Substitutions in a minibinder against a TetR family protein

The target was a TetR family transcriptional regulator C-terminal domain-containing protein from Gammaproteobacteria.

Target sequence: MENLRVQSSSPVEALKGFIKQVVIDSQNEAPSCMCMLAKTVAELTDDQPELLSVAKNALKSVEDQFAQLIVEAQKKEEIDKSKDPQELARFLQIQITGLRVYAKTSDDNDPLEKMIDELFDHHPFQ

Starting binder sequence: SNYVYLAFFRALKQISRDLLSVGGVPEELRRAAQDFLREAAELERNGMPPAELRRVVEKGMVRMV

Modelled complex:
Amino acid sequence: MENLRVQSSSPVEALKGFIKQVVIDSQNEAPSCMCMLAKTVAELTDDQPELLSVAKNALKSVEDQFAQLIVEAQKKEEIDKSKDPQELARFLQIQITGLRVYAKTSDDNDPLEKMIDELFDHHPFQ
Amino acid sequence: SNYVYLAFFRALKQISRDLLSVGGVPEELRRAAQDFLREAAELERNGMPPAELRRVVEKGMVRMV
């Protein structure tokens, strides 16, 4: 099957396809059901400041890539230009983390696919 | 469009290098970073075919992020 979602001229459709791939279609390739960077940050103690800094910067770098995609969607008028793309990217990152955990608890991913399809139809994107 | 996967690819390379430069990284995450850099080098040697770029990036995202 050709991956039209990944090569679409629509940044929002490309985002949906990417999120579905990471959350649903590739989840069996992960060693665990949780984002390893987020897990690392959550479990760190105060005596590991260098590791904490690296993990925070890594998560920020991923968030920045999502923000760039959101800017492209704003240029194509798929997302409101008055919205802060960094705040939207942060929201999206949080949703992906929760969706990845929840996908491991479900035998039926149809509800998750629908949630991802509709993600950009609601607050804060609308 | 295709620049998005290239951007994630570059970010994951730097994330992987940074993770391998510090101590205390959980074994699963260290292994994911090592695997990503190996696969990234092979991808670059092979001229960055788009389908492989997507697969390598998606795998790195799933395992590390």

The structures and effects described here are predictions from a structural model and have not been verified by experiment.

We began with A33S, in the binder's second helix, where alanine had no steady contact with the target. Predicted binding was stronger than that of the starting design. Serine made no steady contact either, but binder Leu29 now reached target Leu37 and binder Met61 reached target Val22. Less favorably, binder Val62 left target Ala30, and binder Glu58 lay near the like-charged target Asp25. Any benefit was probably indirect. This design became the parent, the best so far and the basis for further substitutions.

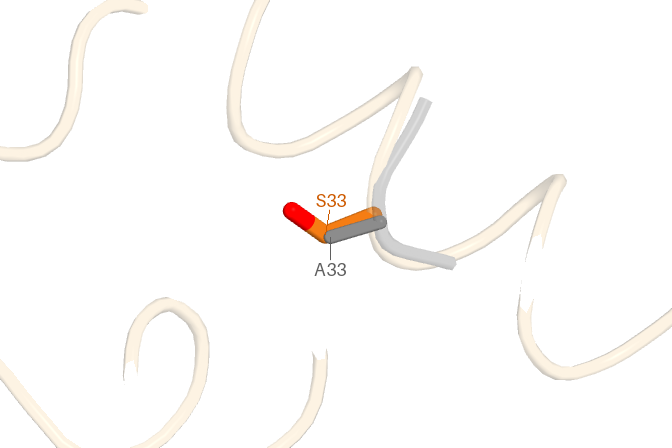
A33S, with no target residue near enough to draw; close-ups show the old side chain in gray, the new one in orange and target residues in blue. Each close-up shows one of several predicted models, with close polar atoms joined by dashes; the text counts only contacts that most of the models share.

Next came F8G, L19Q, E28L and V65T. In the binder's first helix, Phe8 had packed against target Phe18, Gln65, Phe66 and Leu69, and Leu19 against target Leu37 and Val54. Binder Glu28 had touched target Met36, and the terminal Val65 target Val62. With these substitutions, the binder was predicted to bind far more loosely, and it could not be placed reliably. Removing an aromatic ring from a largely hydrophobic patch was a plausible cause, though not an isolated one.

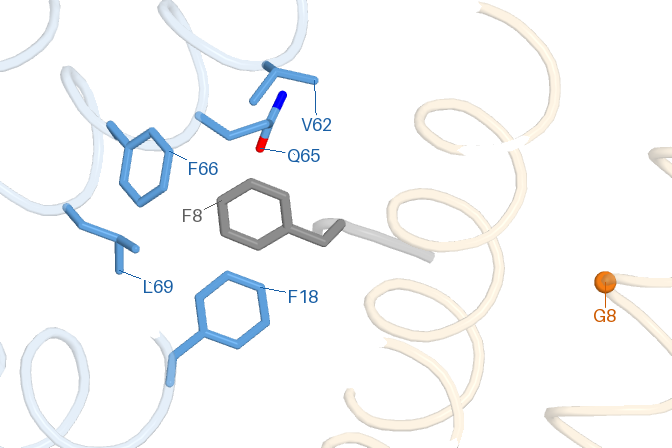
F8G overlaid on the parent's pose, with target Phe18, Val62, Gln65, Phe66 and Leu69.

Another design combined L19F, P26A, E28Q and E58N. Binder Leu19 had rested on target Leu37 and Val54, Pro26 on target Thr40, Glu28 on target Met36, and Glu58 on target Gln21, close to Asp25. Predicted affinity worsened. Binder Phe19 exchanged target Leu37 for Leu51, Ala55 and Ala58, binder Ala26 lost Thr40, and Gln28 kept Met36. Binder Asn58 formed hydrogen bonds to target Asp25 and the backbone of Val22. Lost packing around target Leu37 and Thr40 may have outweighed those gains.

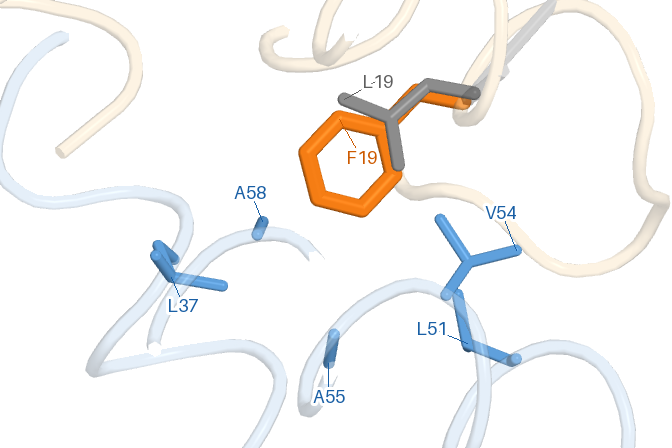
L19F with target Leu37, Leu51, Val54, Ala55 and Ala58.

We then had F8K, D18E, V25T and V62T. Binder Phe8 had occupied its hydrophobic patch, while Asp18 and Val25 only grazed target Val54 and Leu51, respectively. Binder Val62 had lain against target Val22, Asp25, Ser26 and Glu29, its backbone bonding to Cys35 and Arg100. The set was predicted to reduce affinity sharply, and no dependable complex emerged. A charged lysine probably suited the Phe8 site poorly, although the other substitutions may have contributed.

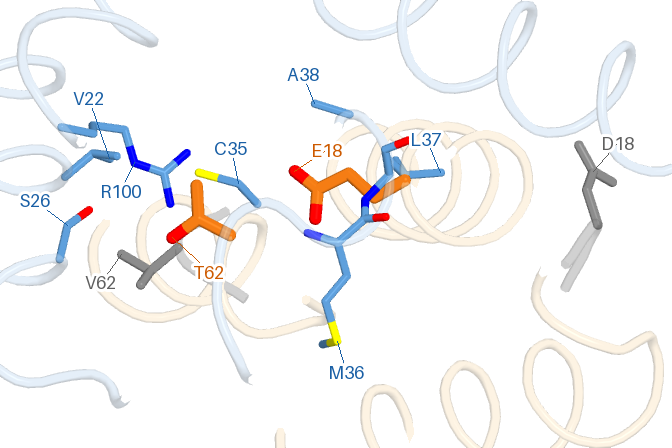
V62T and D18E overlaid on the parent's pose, with target Val22, Ser26, Cys35 to Ala38 and Arg100.

The following design carried A7Q, L19D, V57I and V65L. Binder Ala7 had brushed target Gln65, Leu19 had covered target Leu37 and Val54, Val57 had met target Phe18, and Val65 target Val62. The modelled complex was likely far looser than the parent's, and its arrangement was uncertain. Aspartate at 19 was the main suspect, since burying a charge against nonpolar side chains is costly.

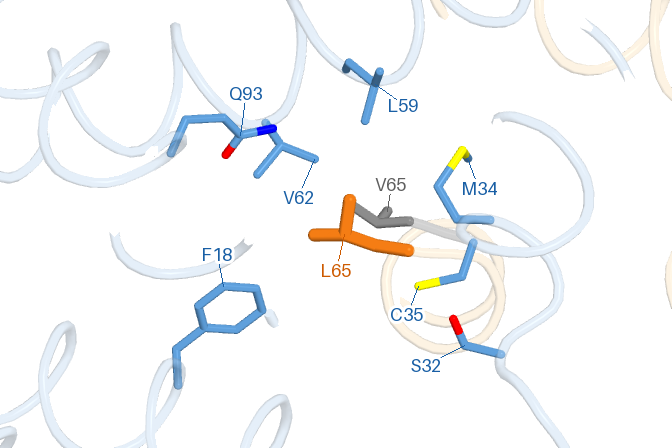
V65L with target Phe18, Ser32, Met34, Cys35, Leu59, Val62 and Gln93.

P26T changed the loop between the binder's first two helices, where proline had packed against target Thr40. Against the parent, it lost on predicted affinity. Threonine held no steady contact, binder Leu29 came off target Leu37, and binder Val62 and Arg63 lost their backbone hydrogen bonds with target Cys35. Proline's rigid ring may have both supplied packing and positioned the loop.

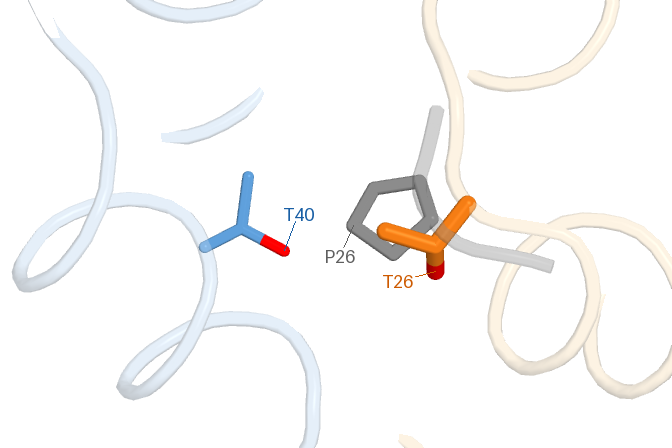
P26T beside target Thr40.

A11Q replaced a first-helix alanine that had touched target Gln65. Its computed binding was about on par with the parent's. Glutamine packed against target Ser61 and hydrogen-bonded to it, while binder Ala7 settled against Gln65. There appeared to be room here, but an exposed hydrogen bond may gain little over bonding to water. The parent stayed.

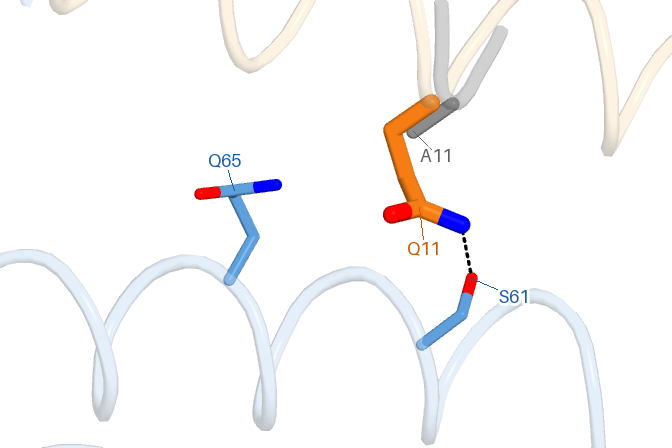
A11Q with target Ser61 and Gln65.

F8W enlarged the binder ring that had sat against target Phe18, Gln65, Phe66 and Leu69. With tryptophan, the binder was expected to hold the target much more loosely. The new ring kept those partners and added target Val62, but binder Tyr3 lost target Leu69, and binder Val4 and Val57 lost target Phe18. The extra bulk probably displaced neighboring contacts.

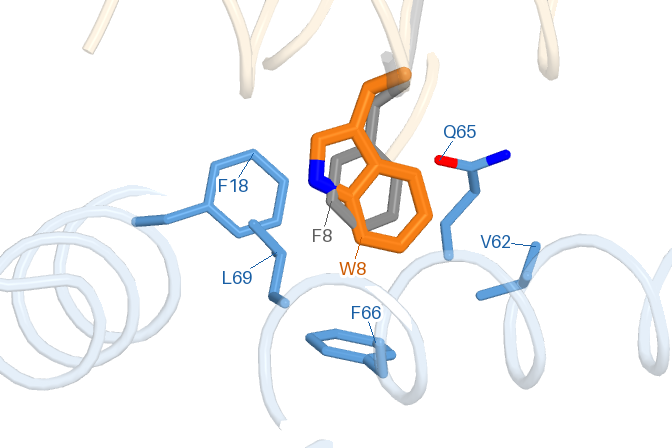
F8W with target Phe18, Val62, Gln65, Phe66 and Leu69.

F8S put a small polar side chain in place of that same phenylalanine. Predicted affinity fell steeply. Serine only skimmed target Phe18, binder Val57 lost Phe18, and binder Met61 lost target Val22. Taken with tryptophan, this suggested that the site needed a hydrophobic group of closely matched size.

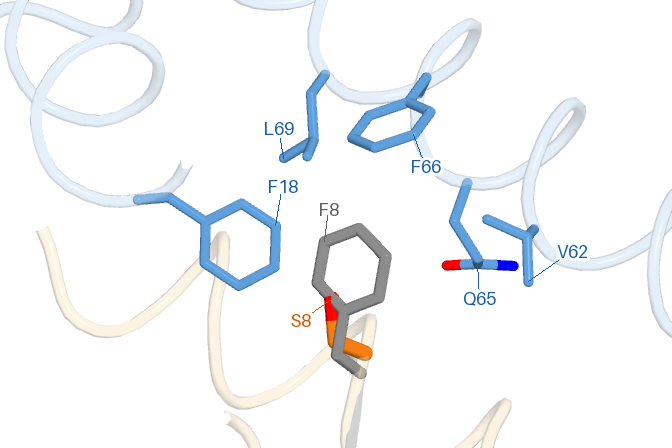
F8S with target Phe18, Val62, Gln65, Phe66 and Leu69.

Y5N, I15V, L29V and V62Y came together. Binder Tyr5 had touched target Phe18, Ile15 target Ala58, and Leu29 target Met36 and Leu37, while Val62 had lain against target Val22, Asp25, Ser26 and Glu29. The model classed the combination as affinity-reducing. Binder Asn5 traded Phe18 for a hydrogen bond to target Gln21, Val15 kept Ala58, and Val29 kept only Met36. Binder Tyr62 packed on target Ser26, Ala30 and Met34 and bonded to Lys104, and binder Arg54 formed a salt bridge with target Asp25. The new polar contacts perhaps failed to repay the lost hydrophobic ones.

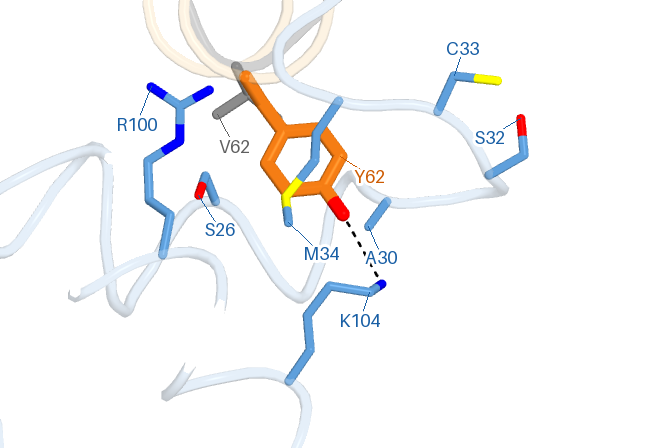
V62Y with target Ser26, Ala30, Ser32, Cys33, Met34, Arg100 and Lys104.

L29I altered the second-helix leucine that had contacted target Met36 and Leu37. The predicted complex was likely looser than the parent's. Isoleucine retained both and added target Cys33, yet binder Pro26 left target Thr40 and binder Arg63 lost its backbone bond with target Cys35. Branching nearer the backbone may have disturbed the surrounding fit.

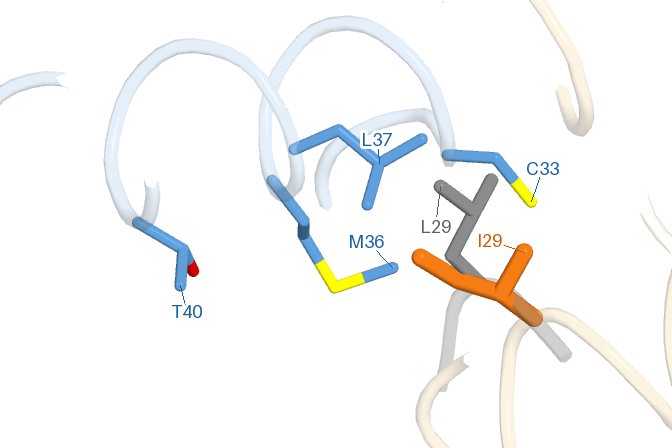
L29I with target Cys33, Met36, Leu37 and Thr40.

We also saw L19M, G23N, L29I and E58G together. Binder Leu19 had contacted target Leu37 and Val54, Gly23 had grazed target Leu51, Leu29 had met target Met36 and Leu37, and Glu58 had sat by target Gln21 and Asp25. This design roughly tied with the parent on predicted affinity and was not kept. Binder Met19 preserved leucine's contacts, Asn23 held none steadily, Ile29 kept only Met36, and Gly58 scarcely reached Gln21. Since L29I alone had been unfavorable, something presumably compensated, perhaps relief of the repulsion with Asp25 or binder Tyr5's new hydrogen bond to Gln21.

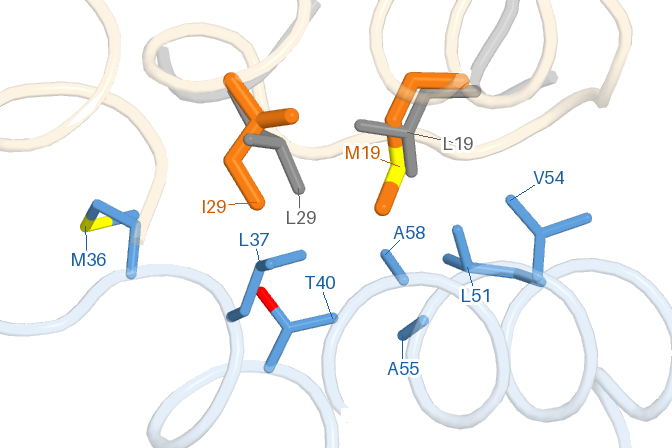
L19M and L29I with target Met36, Leu37, Thr40, Leu51, Val54, Ala55 and Ala58.

F8I, V25W, E28K and V65Q followed. Binder Phe8 had filled the patch around target Phe18 and Phe66, Val25 had brushed target Leu51, Glu28 had touched target Met36, and Val65 target Val62. Predicted binding was far weaker than the parent's, with no trustworthy placement. Isoleucine may have been a poor stand-in for a flat ring, but its effect could not be separated from the rest.

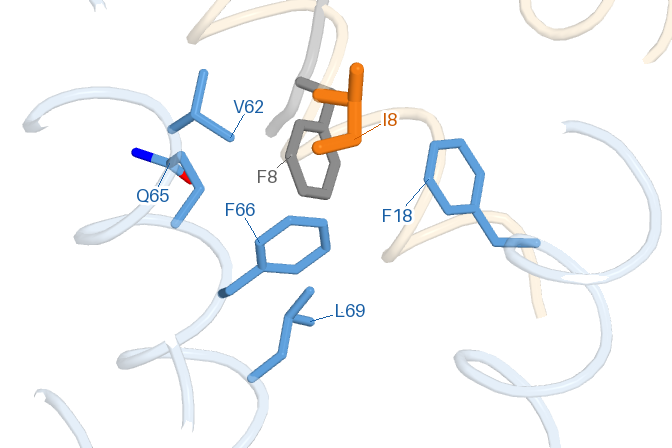
F8I with target Phe18, Val62, Gln65, Phe66 and Leu69.

S1I changed the binder's first residue, which had made only glancing contact with target Ala14. With it, the binder was predicted to bind more loosely. Isoleucine merely brushed target Ser8, and the contacts did not explain the decline.

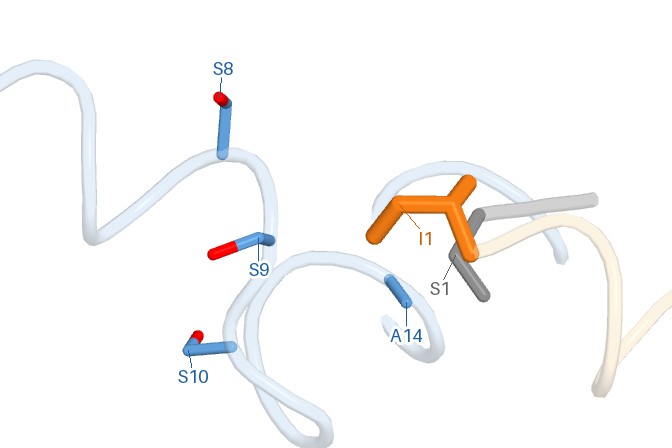
S1I with target Ser8, Ser9, Ser10 and Ala14.

Then came A11L, P49D, E58R and M64I. Binder Ala11 had touched target Gln65, and Pro49 had no steady partner. In the third helix, Glu58 had lain on target Gln21 near Asp25, and Met64 had made backbone hydrogen bonds with target Met36 and Leu37. Predicted affinity improved, and this became the parent. Binder Leu11 spread across target Ser61, Val62 and Gln65, while Asp49 stayed clear of the target. Binder Arg58 hydrogen-bonded to Gln21 and formed a salt bridge with Asp25, and Ile64 packed on Leu37 while keeping the backbone bond to it. Turning repulsion into attraction and adding nonpolar packing probably helped, though no substitution could be credited alone.

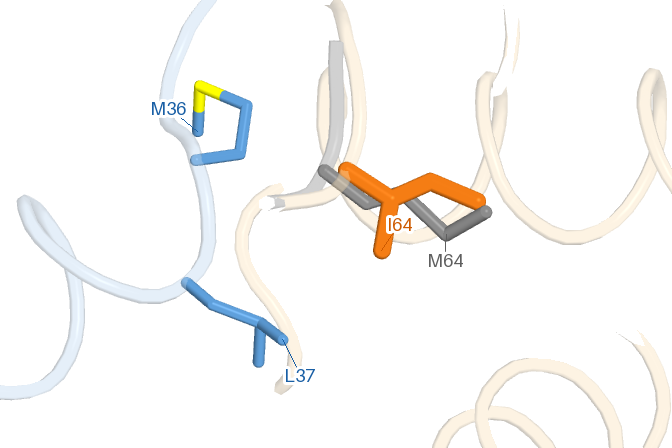
M64I with target Met36 and Leu37.

On that parent we had E28D, L29F, P50I and R58E. Binder Glu28 and Leu29 had both touched target Met36, Pro50 had no steady contact, and Arg58 had engaged target Gln21 and Asp25. The prediction marked these as strongly affinity-reducing, and the binder's position was unresolved. Glutamate would forfeit the salt bridge, but earlier parents had tolerated it, so other changes, perhaps the bulky Phe29, probably contributed.

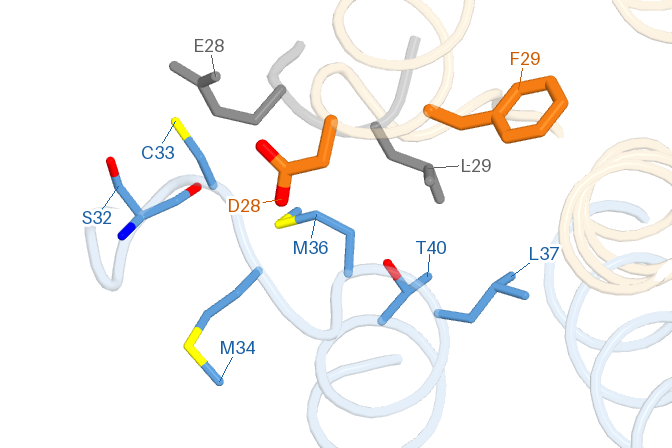
L29F and E28D overlaid on the parent's pose, with target Ser32, Cys33, Met34, Met36, Leu37 and Thr40.

The best design overall carried A33S together with A11L, P49D, E58R and M64I. Its interface was modelled with confidence, and its predicted binding was far better than that of the starting design.

Final binder sequence: SNYVYLAFFRLLKQISRDLLSVGGVPEELRRASQDFLREAAELERNGMDPAELRRVVRKGMVRIV

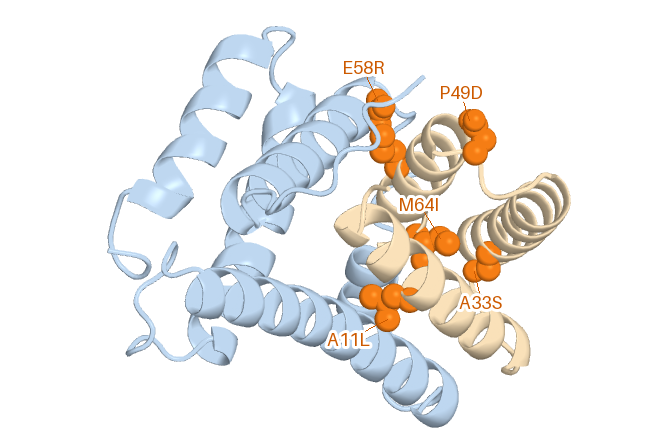
The final complex, with the target in pale blue, the binder in pale orange and side chains that differ from the start as orange spheres.

For this target, the predictions favored phenylalanine at binder position 8, against target Phe18, Gln65, Phe66 and Leu69. Every design that replaced it fared far worse, including those with tryptophan or serine alone. They also favored proline at 26 against target Thr40 and leucine at 29 against target Met36. On evidence from combined substitutions only, they favored leucine at 11, leucine or perhaps methionine at 19 against target Leu37 and Val54, arginine at 58 opposite target Asp25, and isoleucine at 64. Serine at 33 seemed to help indirectly.

The binder's end, from Met61 to Ile64, held backbone hydrogen bonds to target Cys35, Met36, Leu37 and Arg100, and these looked worth preserving. The predictions argued against polar or charged residues at binder positions 8 and 19, an acid facing target Asp25, isoleucine at position 1, and bulk that gained one contact at the expense of its neighbors.